# Notebook: a four-stranded minibinder on a bacterial NUDIX hydrolase

## The site and the starting binder

One phenylalanine stands out on the surface studied here: a broad aromatic side chain on a strand of a bacterial NUDIX hydrolase, with other greasy residues around it. The binder was a minibinder, a small designed protein that laid four strands against this surface.

Target sequence: MAADHDPGALILAAGGIIEKASATGPLVALVFREGHNNQWSLPKGKQDPGETLLETACREVEEETGCRVRLTGFGGVTHYYHGRLPKVVLYWRMALVEDGNFTPSDEVQAVSWLPPAKAAARVAHEDERQLLCKIYKLKAQG

Starting binder sequence: MRVELDVRRRRRDDGDEEIEVVIEIIDDDGESVRVTIKARRVRVGGRRKWFLSVTVENLDEEEER

Modelled complex:
Amino acid sequence: MAADHDPGALILAAGGIIEKASATGPLVALVFREGHNNQWSLPKGKQDPGETLLETACREVEEETGCRVRLTGFGGVTHYYHGRLPKVVLYWRMALVEDGNFTPSDEVQAVSWLPPAKAAARVAHEDERQLLCKIYKLKAQG
Amino acid sequence: MRVELDVRRRRRDDGDEEIEVVIEIIDDDGESVRVTIKARRVRVGGRRKWFLSVTVENLDEEEER
Repeated sequence: MAADHDPGALILAAGGIIEKASATGPLVALVFREGHNNQWSLPKGKQDPGETLLETACREVEEETGCRVRLTGFGGVTHYYHGRLPKVVLYWRMALVEDGNFTPSDEVQAVSWLPPAKAAARVAHEDERQLLCKIYKLKAQG
Repeated sequence: MRVELDVRRRRRDDGDEEIEVVIEIIDDDGESVRVTIKARRVRVGGRRKWFLSVTVENLDEEEER
């Protein structure tokens, strides 16, 4: 059996945890997805043919938020099933370079900037919440 | 930052598939993280399902004996 760089049925996706400074501390971007049960989540998307994962992360973040960004580090990984197919999302940490023009799309209808604790509470998926809690060292509620 | 990706796919004798993706992420400080993704399509109760395992390891760390 020959090795193949095509991941086949495994869906690879990439996204970003975009941070911007504010007078009261860092804010992170979440996007609203009406087509996925009206849920807030981190910006992300599937890898296009010929893209590196870094290219995917930057492209999807810019498309979904209208922001230009700079990579600052690796954030972490989430995984789940999309339908019956396995899906893995790699998230990079990013700094906001330029706040751009957000335009609603079929995939994303709103963008919100929140303090990390509020962002972690608002994301619909537990693994995204855990990722934000780890990155920003948020305490578990006792 | 650099990212290296390796994908290996195998078809088993019974027609089920195995996919392994190894991703190495090397930051500017020289620290690296390895993400290993294993996906295997197996038969469970007469149906085929994907099982997914993801491991994240910090490389260049040494554990004490």

That phenylalanine is target Phe74. In the starting model it was covered by binder Ile25, Val33 and Val35. Nearby, binder Met1 and Ile25 reached target Trp92, while Ile37 and Leu52 lay against target Val88. At one edge, binder Arg9 formed a salt bridge with target Asp6. At another, binder Trp50 and Leu52 made backbone hydrogen bonds to target Tyr81.

Nothing here was measured: the structures were computed, and the effect of each replacement was inferred from how favorably a structure prediction model rated the interface.

## Around Phe74 and Trp92

The first mutant combined Val35→Tyr and Phe51→Val. Binder Val35, on strand 3, had covered target Phe74 and Val77; binder Phe51, on strand 4, had only grazed target Tyr81. Together the replacements were predicted to weaken binding greatly. The model settled on no reliable pose, so there were no new contacts to read. Crowding by the larger Tyr35 may have contributed, but the pair could not be separated.

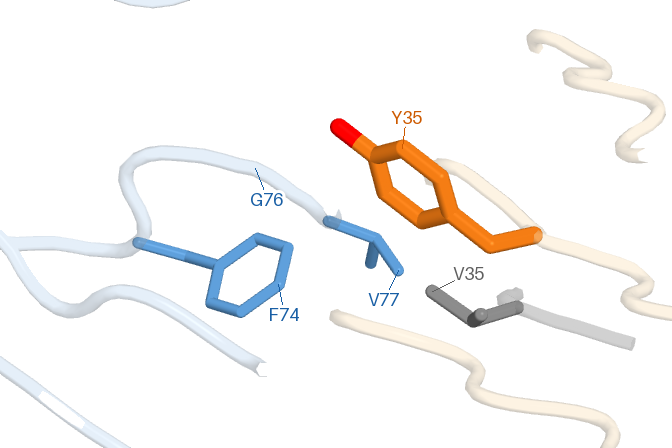
Close-up of Val35→Tyr with target Phe74, Gly76 and Val77; the old side chain is gray, the new one orange and the target's residues blue. These views use one predicted model apiece and draw its polar contacts as dashes; the text follows the consensus of the predictions, so the two can differ.

Next came Ile25→Trp on strand 2, where the isoleucine had lain against target Phe74 and Trp92. This mutant, too, was predicted to bind far more weakly than the incumbent, still the starting design. Its placement on the target was uncertain. Tryptophan is much bulkier than isoleucine, and probably did not fit the space available.

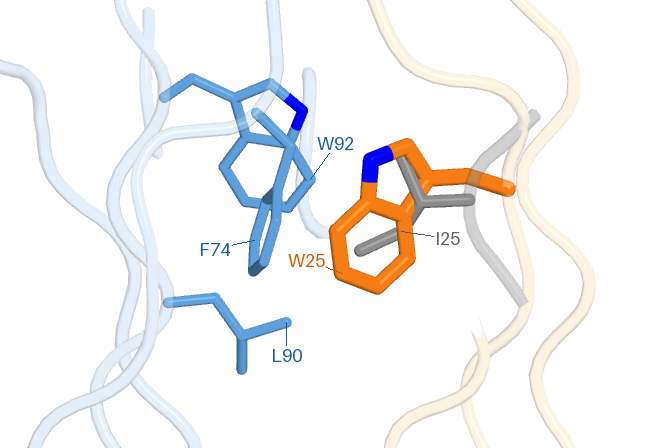
Close-up of Ile25→Trp, laid onto the earlier design's pose, with target Phe74, Leu90 and Trp92.

## From Leu53 to Tyr81

One mutant joined Leu5→Pro on strand 1 to Val54→Ile on strand 4. Binder Leu5 had touched target Leu53, and binder Val54 had touched target Val77 and His79. A large predicted loss of binding followed, again without a trustworthy pose. Proline commonly disrupts strands, which makes it the likelier culprit, though the pair left this unproven.

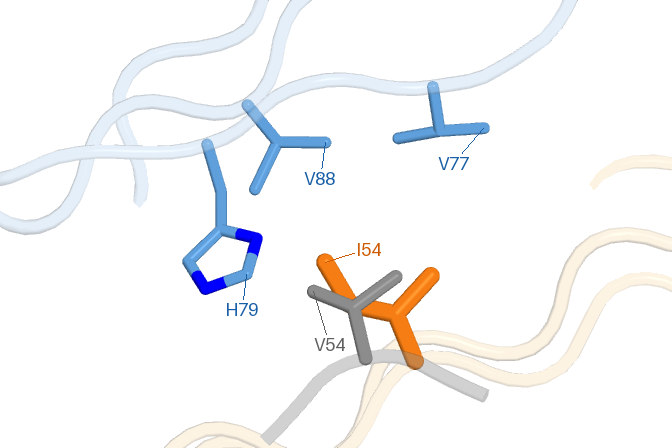
Close-up of Val54→Ile with target Val77, His79 and Val88.

Phe51→Val returned, now beside Lys49→Glu. Binder Lys49 had held no lasting target contact, and Phe51 still made only its slight touch on target Tyr81. The mutant was predicted to weaken binding plainly, and the incumbent stayed. Glu49 found no steady partner, and Val51 grazed Tyr81 much as Phe51 had. The contacts therefore did not account for the loss.

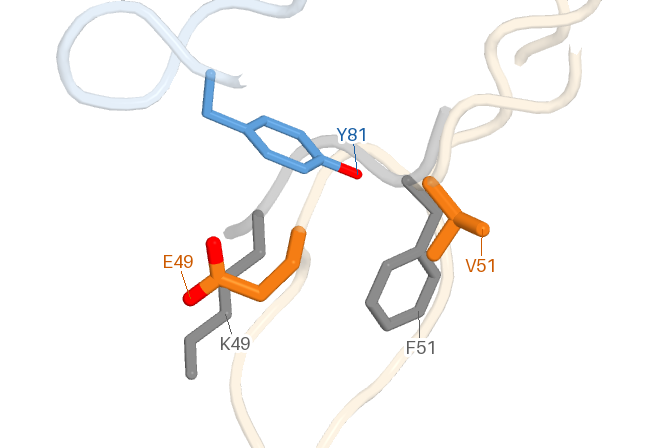
Close-up of Phe51→Val and Lys49→Glu with target Tyr81.

## Leu10, Leu90 and Trp92

Ile37→Val trimmed a strand 3 side chain that had rested on target Leu10 and Val88. Predicted binding was plainly weaker than the incumbent's. Val37 kept both neighbors, so the difference did not show as a lost contact; the smaller side chain perhaps filled the space less well.

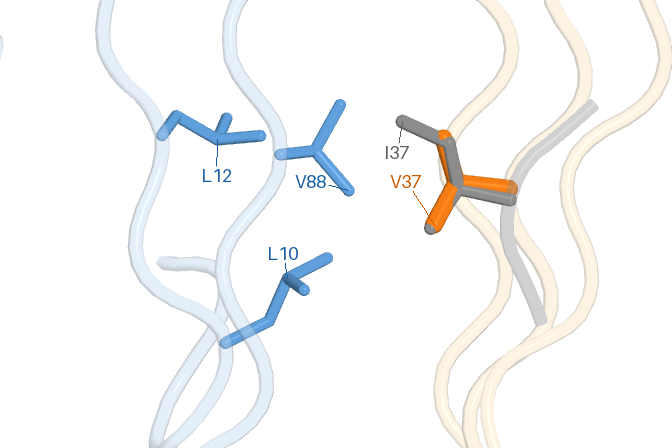
Close-up of Ile37→Val with target Leu10, Leu12 and Val88.

Arg8→Tyr and Ile23→Met were then tried together. Binder Arg8, on strand 1, had no steady target contact, whereas binder Ile23, on strand 2, had nestled against target Leu53 and Leu90. The model expected much weaker binding and gave no dependable pose. Methionine's flexible chain may have suited the Ile23 site poorly, but Tyr8 could equally have been responsible.

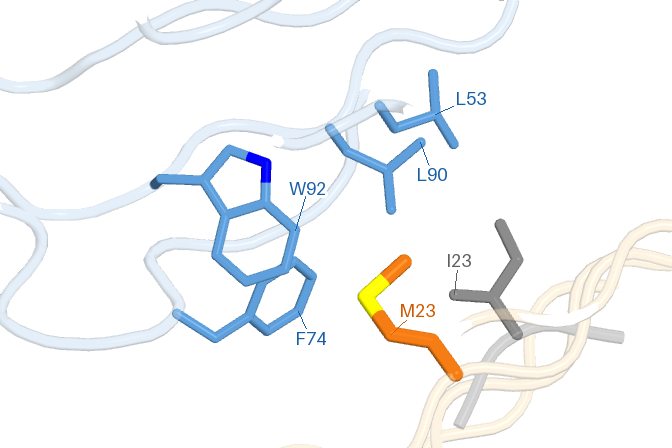
Close-up of Ile23→Met with target Leu53, Phe74, Leu90 and Trp92.

Ile25 was replaced again, this time by valine, its slightly smaller relative. The original side chain still met target Phe74 and Trp92. Ile25→Val was predicted to weaken binding greatly, and no pose could be trusted. Since the much larger tryptophan had also fared badly here, the site seemed sensitive to size in both directions.

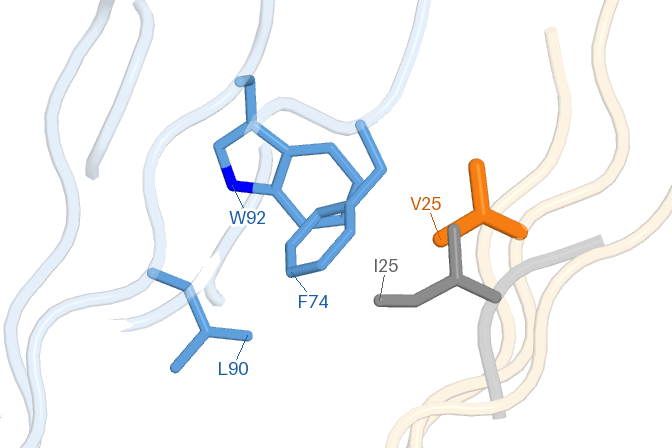
Close-up of Ile25→Val with target Phe74, Leu90 and Trp92.

## From the Asp6 loop to Tyr81

The next mutant paired Arg9→Gln with Leu52→Phe. Binder Arg9 had bridged to target Asp6 and lain along Pro7 and Gly8. Binder Leu52 had covered target His79, Tyr81, Pro86 and Val88, with a backbone hydrogen bond to Tyr81. Predicted binding was about unchanged, so the incumbent was kept. Gln9 lost its steady contacts, and strand 1 also lost Leu5's contact with target Leu53 and Val7's with His5 and Pro7. Phe52 kept its side-chain neighbors and added target Tyr80, although its backbone bond was no longer seen. The larger aromatic ring may have offset some losses.

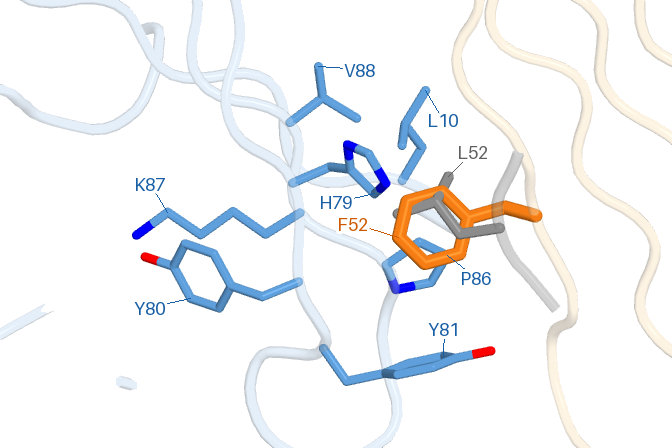
Close-up of Leu52→Phe with target Leu10, His79, Tyr80, Tyr81, Pro86, Lys87 and Val88.

Val3→Pro changed the start of strand 1, where valine had sat on target Leu54. This was predicted to weaken binding by a wide margin. Pro3 still touched Leu54, but the whole pose shifted: binder Met1 left target Trp92, Leu5 left Leu53 and Val7 left His5. Proline's poor fit within a strand probably explained the disturbance.

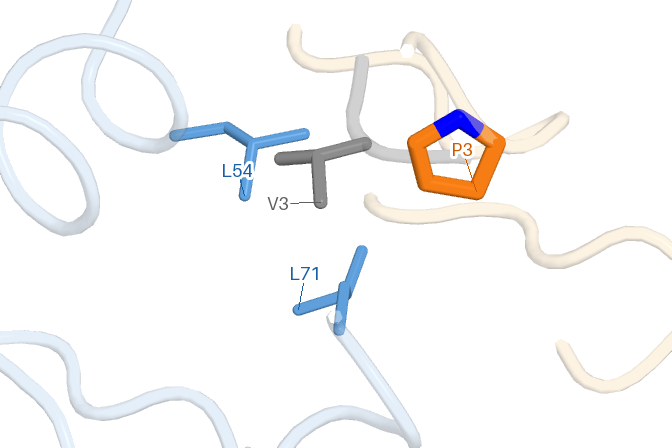
Close-up of Val3→Pro, with the old binder laid onto the new pose, and target Leu54 and Leu71.

Phe51→Val was next tested alone, against the same light touch on target Tyr81. The single replacement was predicted to weaken binding greatly, with no reliable pose. That placed a cost on losing Phe51 itself. So slight a contact could not explain the size of the effect; the aromatic ring may have mattered within the binder instead.

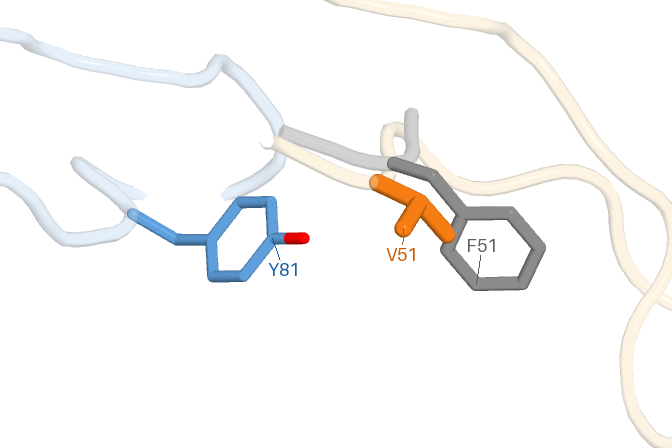
Close-up of Phe51→Val with target Tyr81.

## Gly73, Phe74 and Arg84

Lys49→Glu reappeared alongside Asp27→Leu, a replacement near the end of strand 2. Neither binder Asp27 nor Lys49 had held a steady target contact. The mutant was predicted to strengthen binding plainly and became the new incumbent, carrying Leu27 and Glu49 forward. Leu27 now rested on target Gly73, and Glu49 formed a salt bridge with target Arg84. Nonpolar contact and opposite charges offered a plausible joint explanation, but the two contributions were not separated.

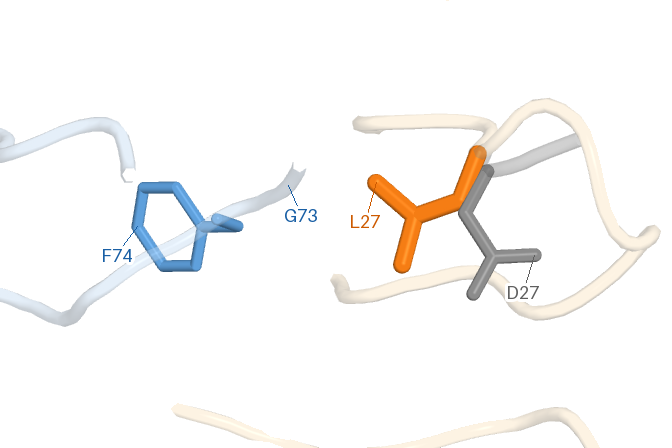
Close-up of Asp27→Leu with target Gly73 and Phe74.

On this incumbent, Val33→Ala shortened a strand 3 side chain that had covered target Phe74. Binding was predicted to be much weaker. Ala33 only brushed Phe74, consistent with too little side chain to cover the ring.

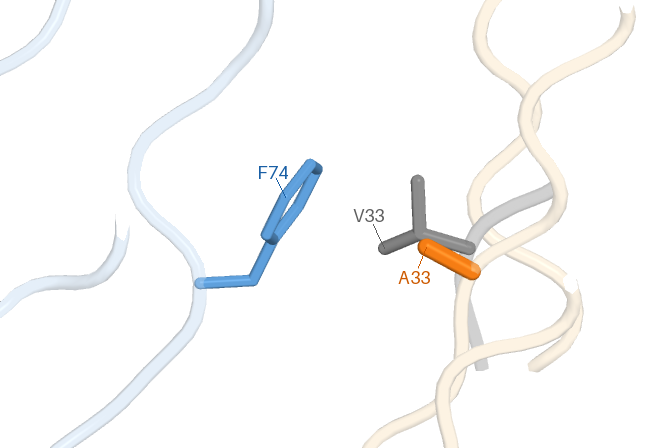
Close-up of Val33→Ala with target Phe74.

Arg48→Tyr came next, on strand 4. Binder Arg48 had met target Arg84 through a hydrogen bond from its own backbone, not its side chain. The replacement was predicted to weaken binding plainly. Tyr48 merely skimmed Arg84 without that bond, and binder Ile19 lost target Leu10. Loss of the polar link may have contributed.

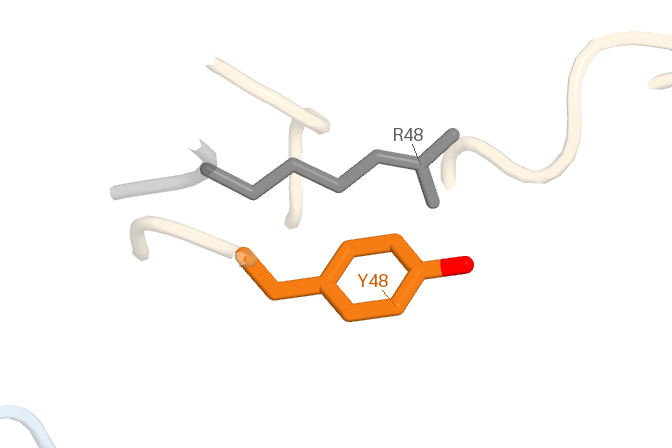
Close-up of Arg48→Tyr, with no target residue near enough to be drawn.

## Leu10 and Phe74

Val21→Phe and Glu49→Asp formed another pair. Binder Val21, on strand 2, had rested on target Leu10, while Glu49 held its salt bridge with target Arg84. The model predicted far weaker binding and no confident placement. Phenylalanine may have been too large at position 21, and aspartate's shorter side chain may have reached Arg84 less well; either, or both, could have mattered.

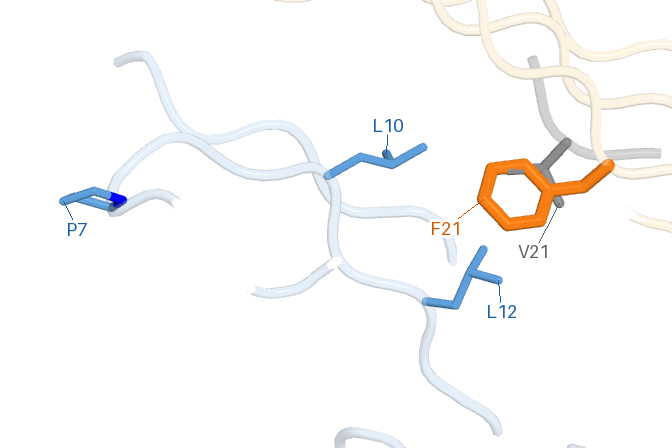
Close-up of Val21→Phe with target Pro7, Leu10 and Leu12.

Position 33 was revisited with Val33→Tyr, again starting from a valine against target Phe74. This time binding was predicted to be plainly stronger than the incumbent's, and Tyr33 was carried forward with Leu27 and Glu49. Tyr33 kept Phe74 as its neighbor, and binder Met1 gained target Leu54. A larger aromatic side chain probably covered the Phe74 ring better than valine, in keeping with alanine's poor showing.

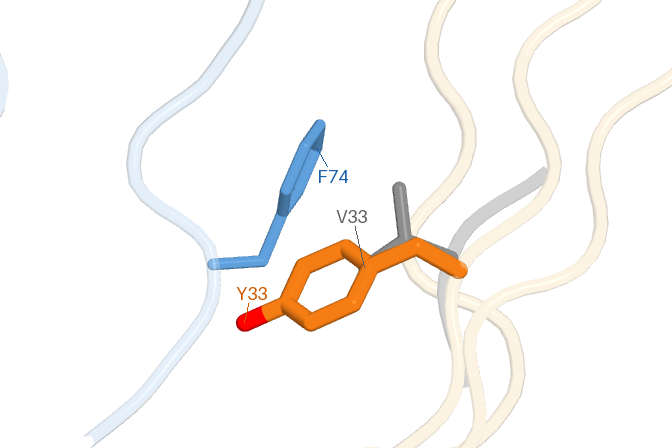
Close-up of Val33→Tyr with target Phe74.

## The Asp6 loop, Tyr81 and Leu54

Arg9→Ala removed the partner of target Asp6, along with its contacts to Pro7 and Gly8. Predicted binding fell far below the new incumbent's. Ala9 held nothing steadily, and binder Val21 lost target Leu10. The missing charge pair was a likely reason.

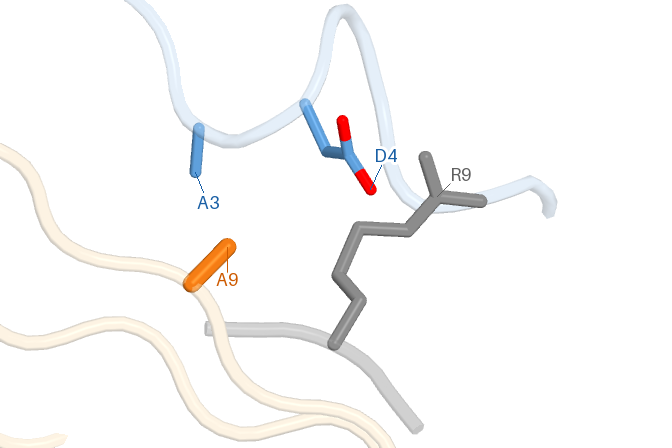
Close-up of Arg9→Ala, with the old binder laid onto the new pose, and target Ala3 and Asp4.

Phe51→Met tested a flexible, non-aromatic side chain where phenylalanine had lightly touched target Tyr81. It was predicted to weaken binding plainly. Met51 made the same slight touch, so the contacts again left the loss unexplained, though like Val51 it lacked the aromatic ring.

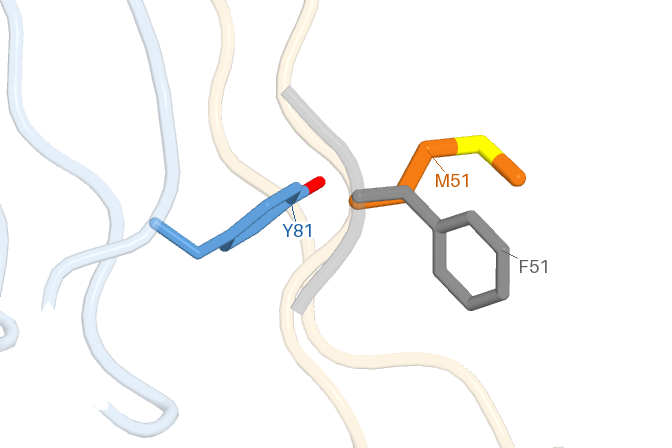
Close-up of Phe51→Met with target Tyr81.

Val3→Thr exchanged a nonpolar side chain for a polar one of similar size. In the incumbent, Val3 had touched target Leu54 and Trp92. The mutant was predicted to bind much more weakly. Thr3 only skirted Leu54, while binder Met1 lost target Gly73 and Trp92 and Val7 lost His5. A polar group probably suited these greasy surroundings poorly.

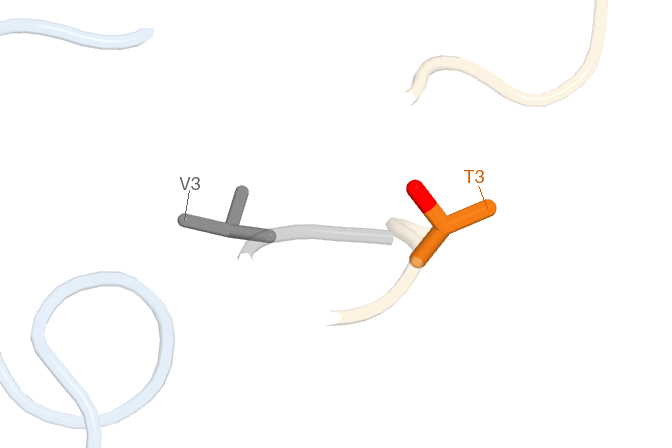
Close-up of Val3→Thr, with the old binder laid onto the new pose and no target residue near enough to be drawn.

Arg9→Tyr put an uncharged aromatic ring where arginine had paired with target Asp6 and lain on Pro7 and Gly8. Binding was predicted to weaken plainly, and the incumbent held. Tyr9 kept no steady contact; binder Ile19 also lost target Pro7, and Val21 lost Leu10. Tyrosine could not replace arginine's positive charge.

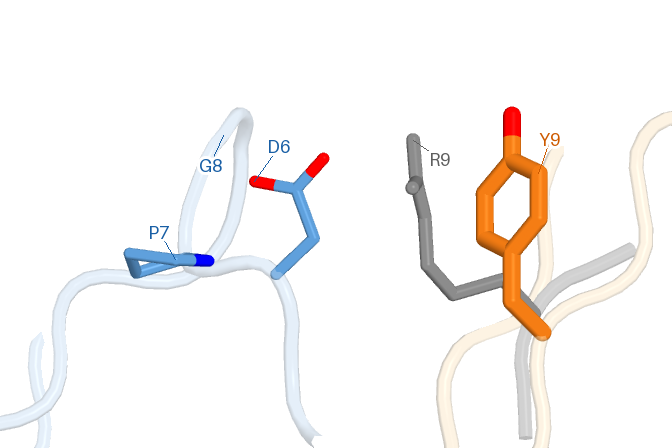
Close-up of Arg9→Tyr with target Asp6, Pro7 and Gly8.

The best design overall was therefore the incumbent with Asp27→Leu, Lys49→Glu and Val33→Tyr, predicted to bind more strongly than the starting binder.

Final binder sequence: MRVELDVRRRRRDDGDEEIEVVIEIILDDGESYRVTIKARRVRVGGRREWFLSVTVENLDEEEER

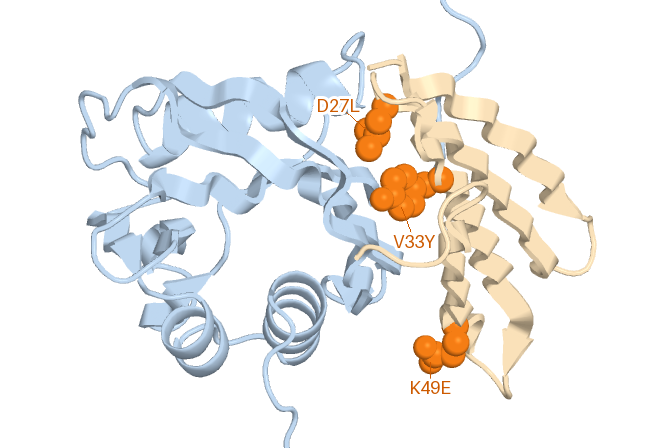
The whole final complex, with the target pale blue, the binder pale orange and the side chains that differ from the start shown as orange spheres.

## What this target wants from a binder

The predictions favored a nonpolar binder face over target Phe74, Trp92 and Leu54, with side chains of the right size. At position 33, tyrosine was preferred to valine, and alanine was poor. Position 25 favored isoleucine over both tryptophan and valine, and position 37 favored isoleucine over valine. Position 3 favored valine; proline and polar threonine there were best avoided.

Charge mattered at the edges. Arginine at position 9 suited target Asp6, and alanine or tyrosine was predicted to cost binding. Glutamine came out about even, but only alongside Leu52→Phe, so its own effect remained unclear. Glutamate at position 49 could pair with target Arg84, and leucine at position 27 could meet Gly73. Their benefit was seen only together, and glutamate did not rescue the mutant carrying Phe51→Val.

Phenylalanine at position 51 was worth keeping despite its faint target contact, as was arginine at position 48 over tyrosine. Positions 5, 8, 21, 23, 35 and 54 were changed only in pairs, so their individual preferences remained open.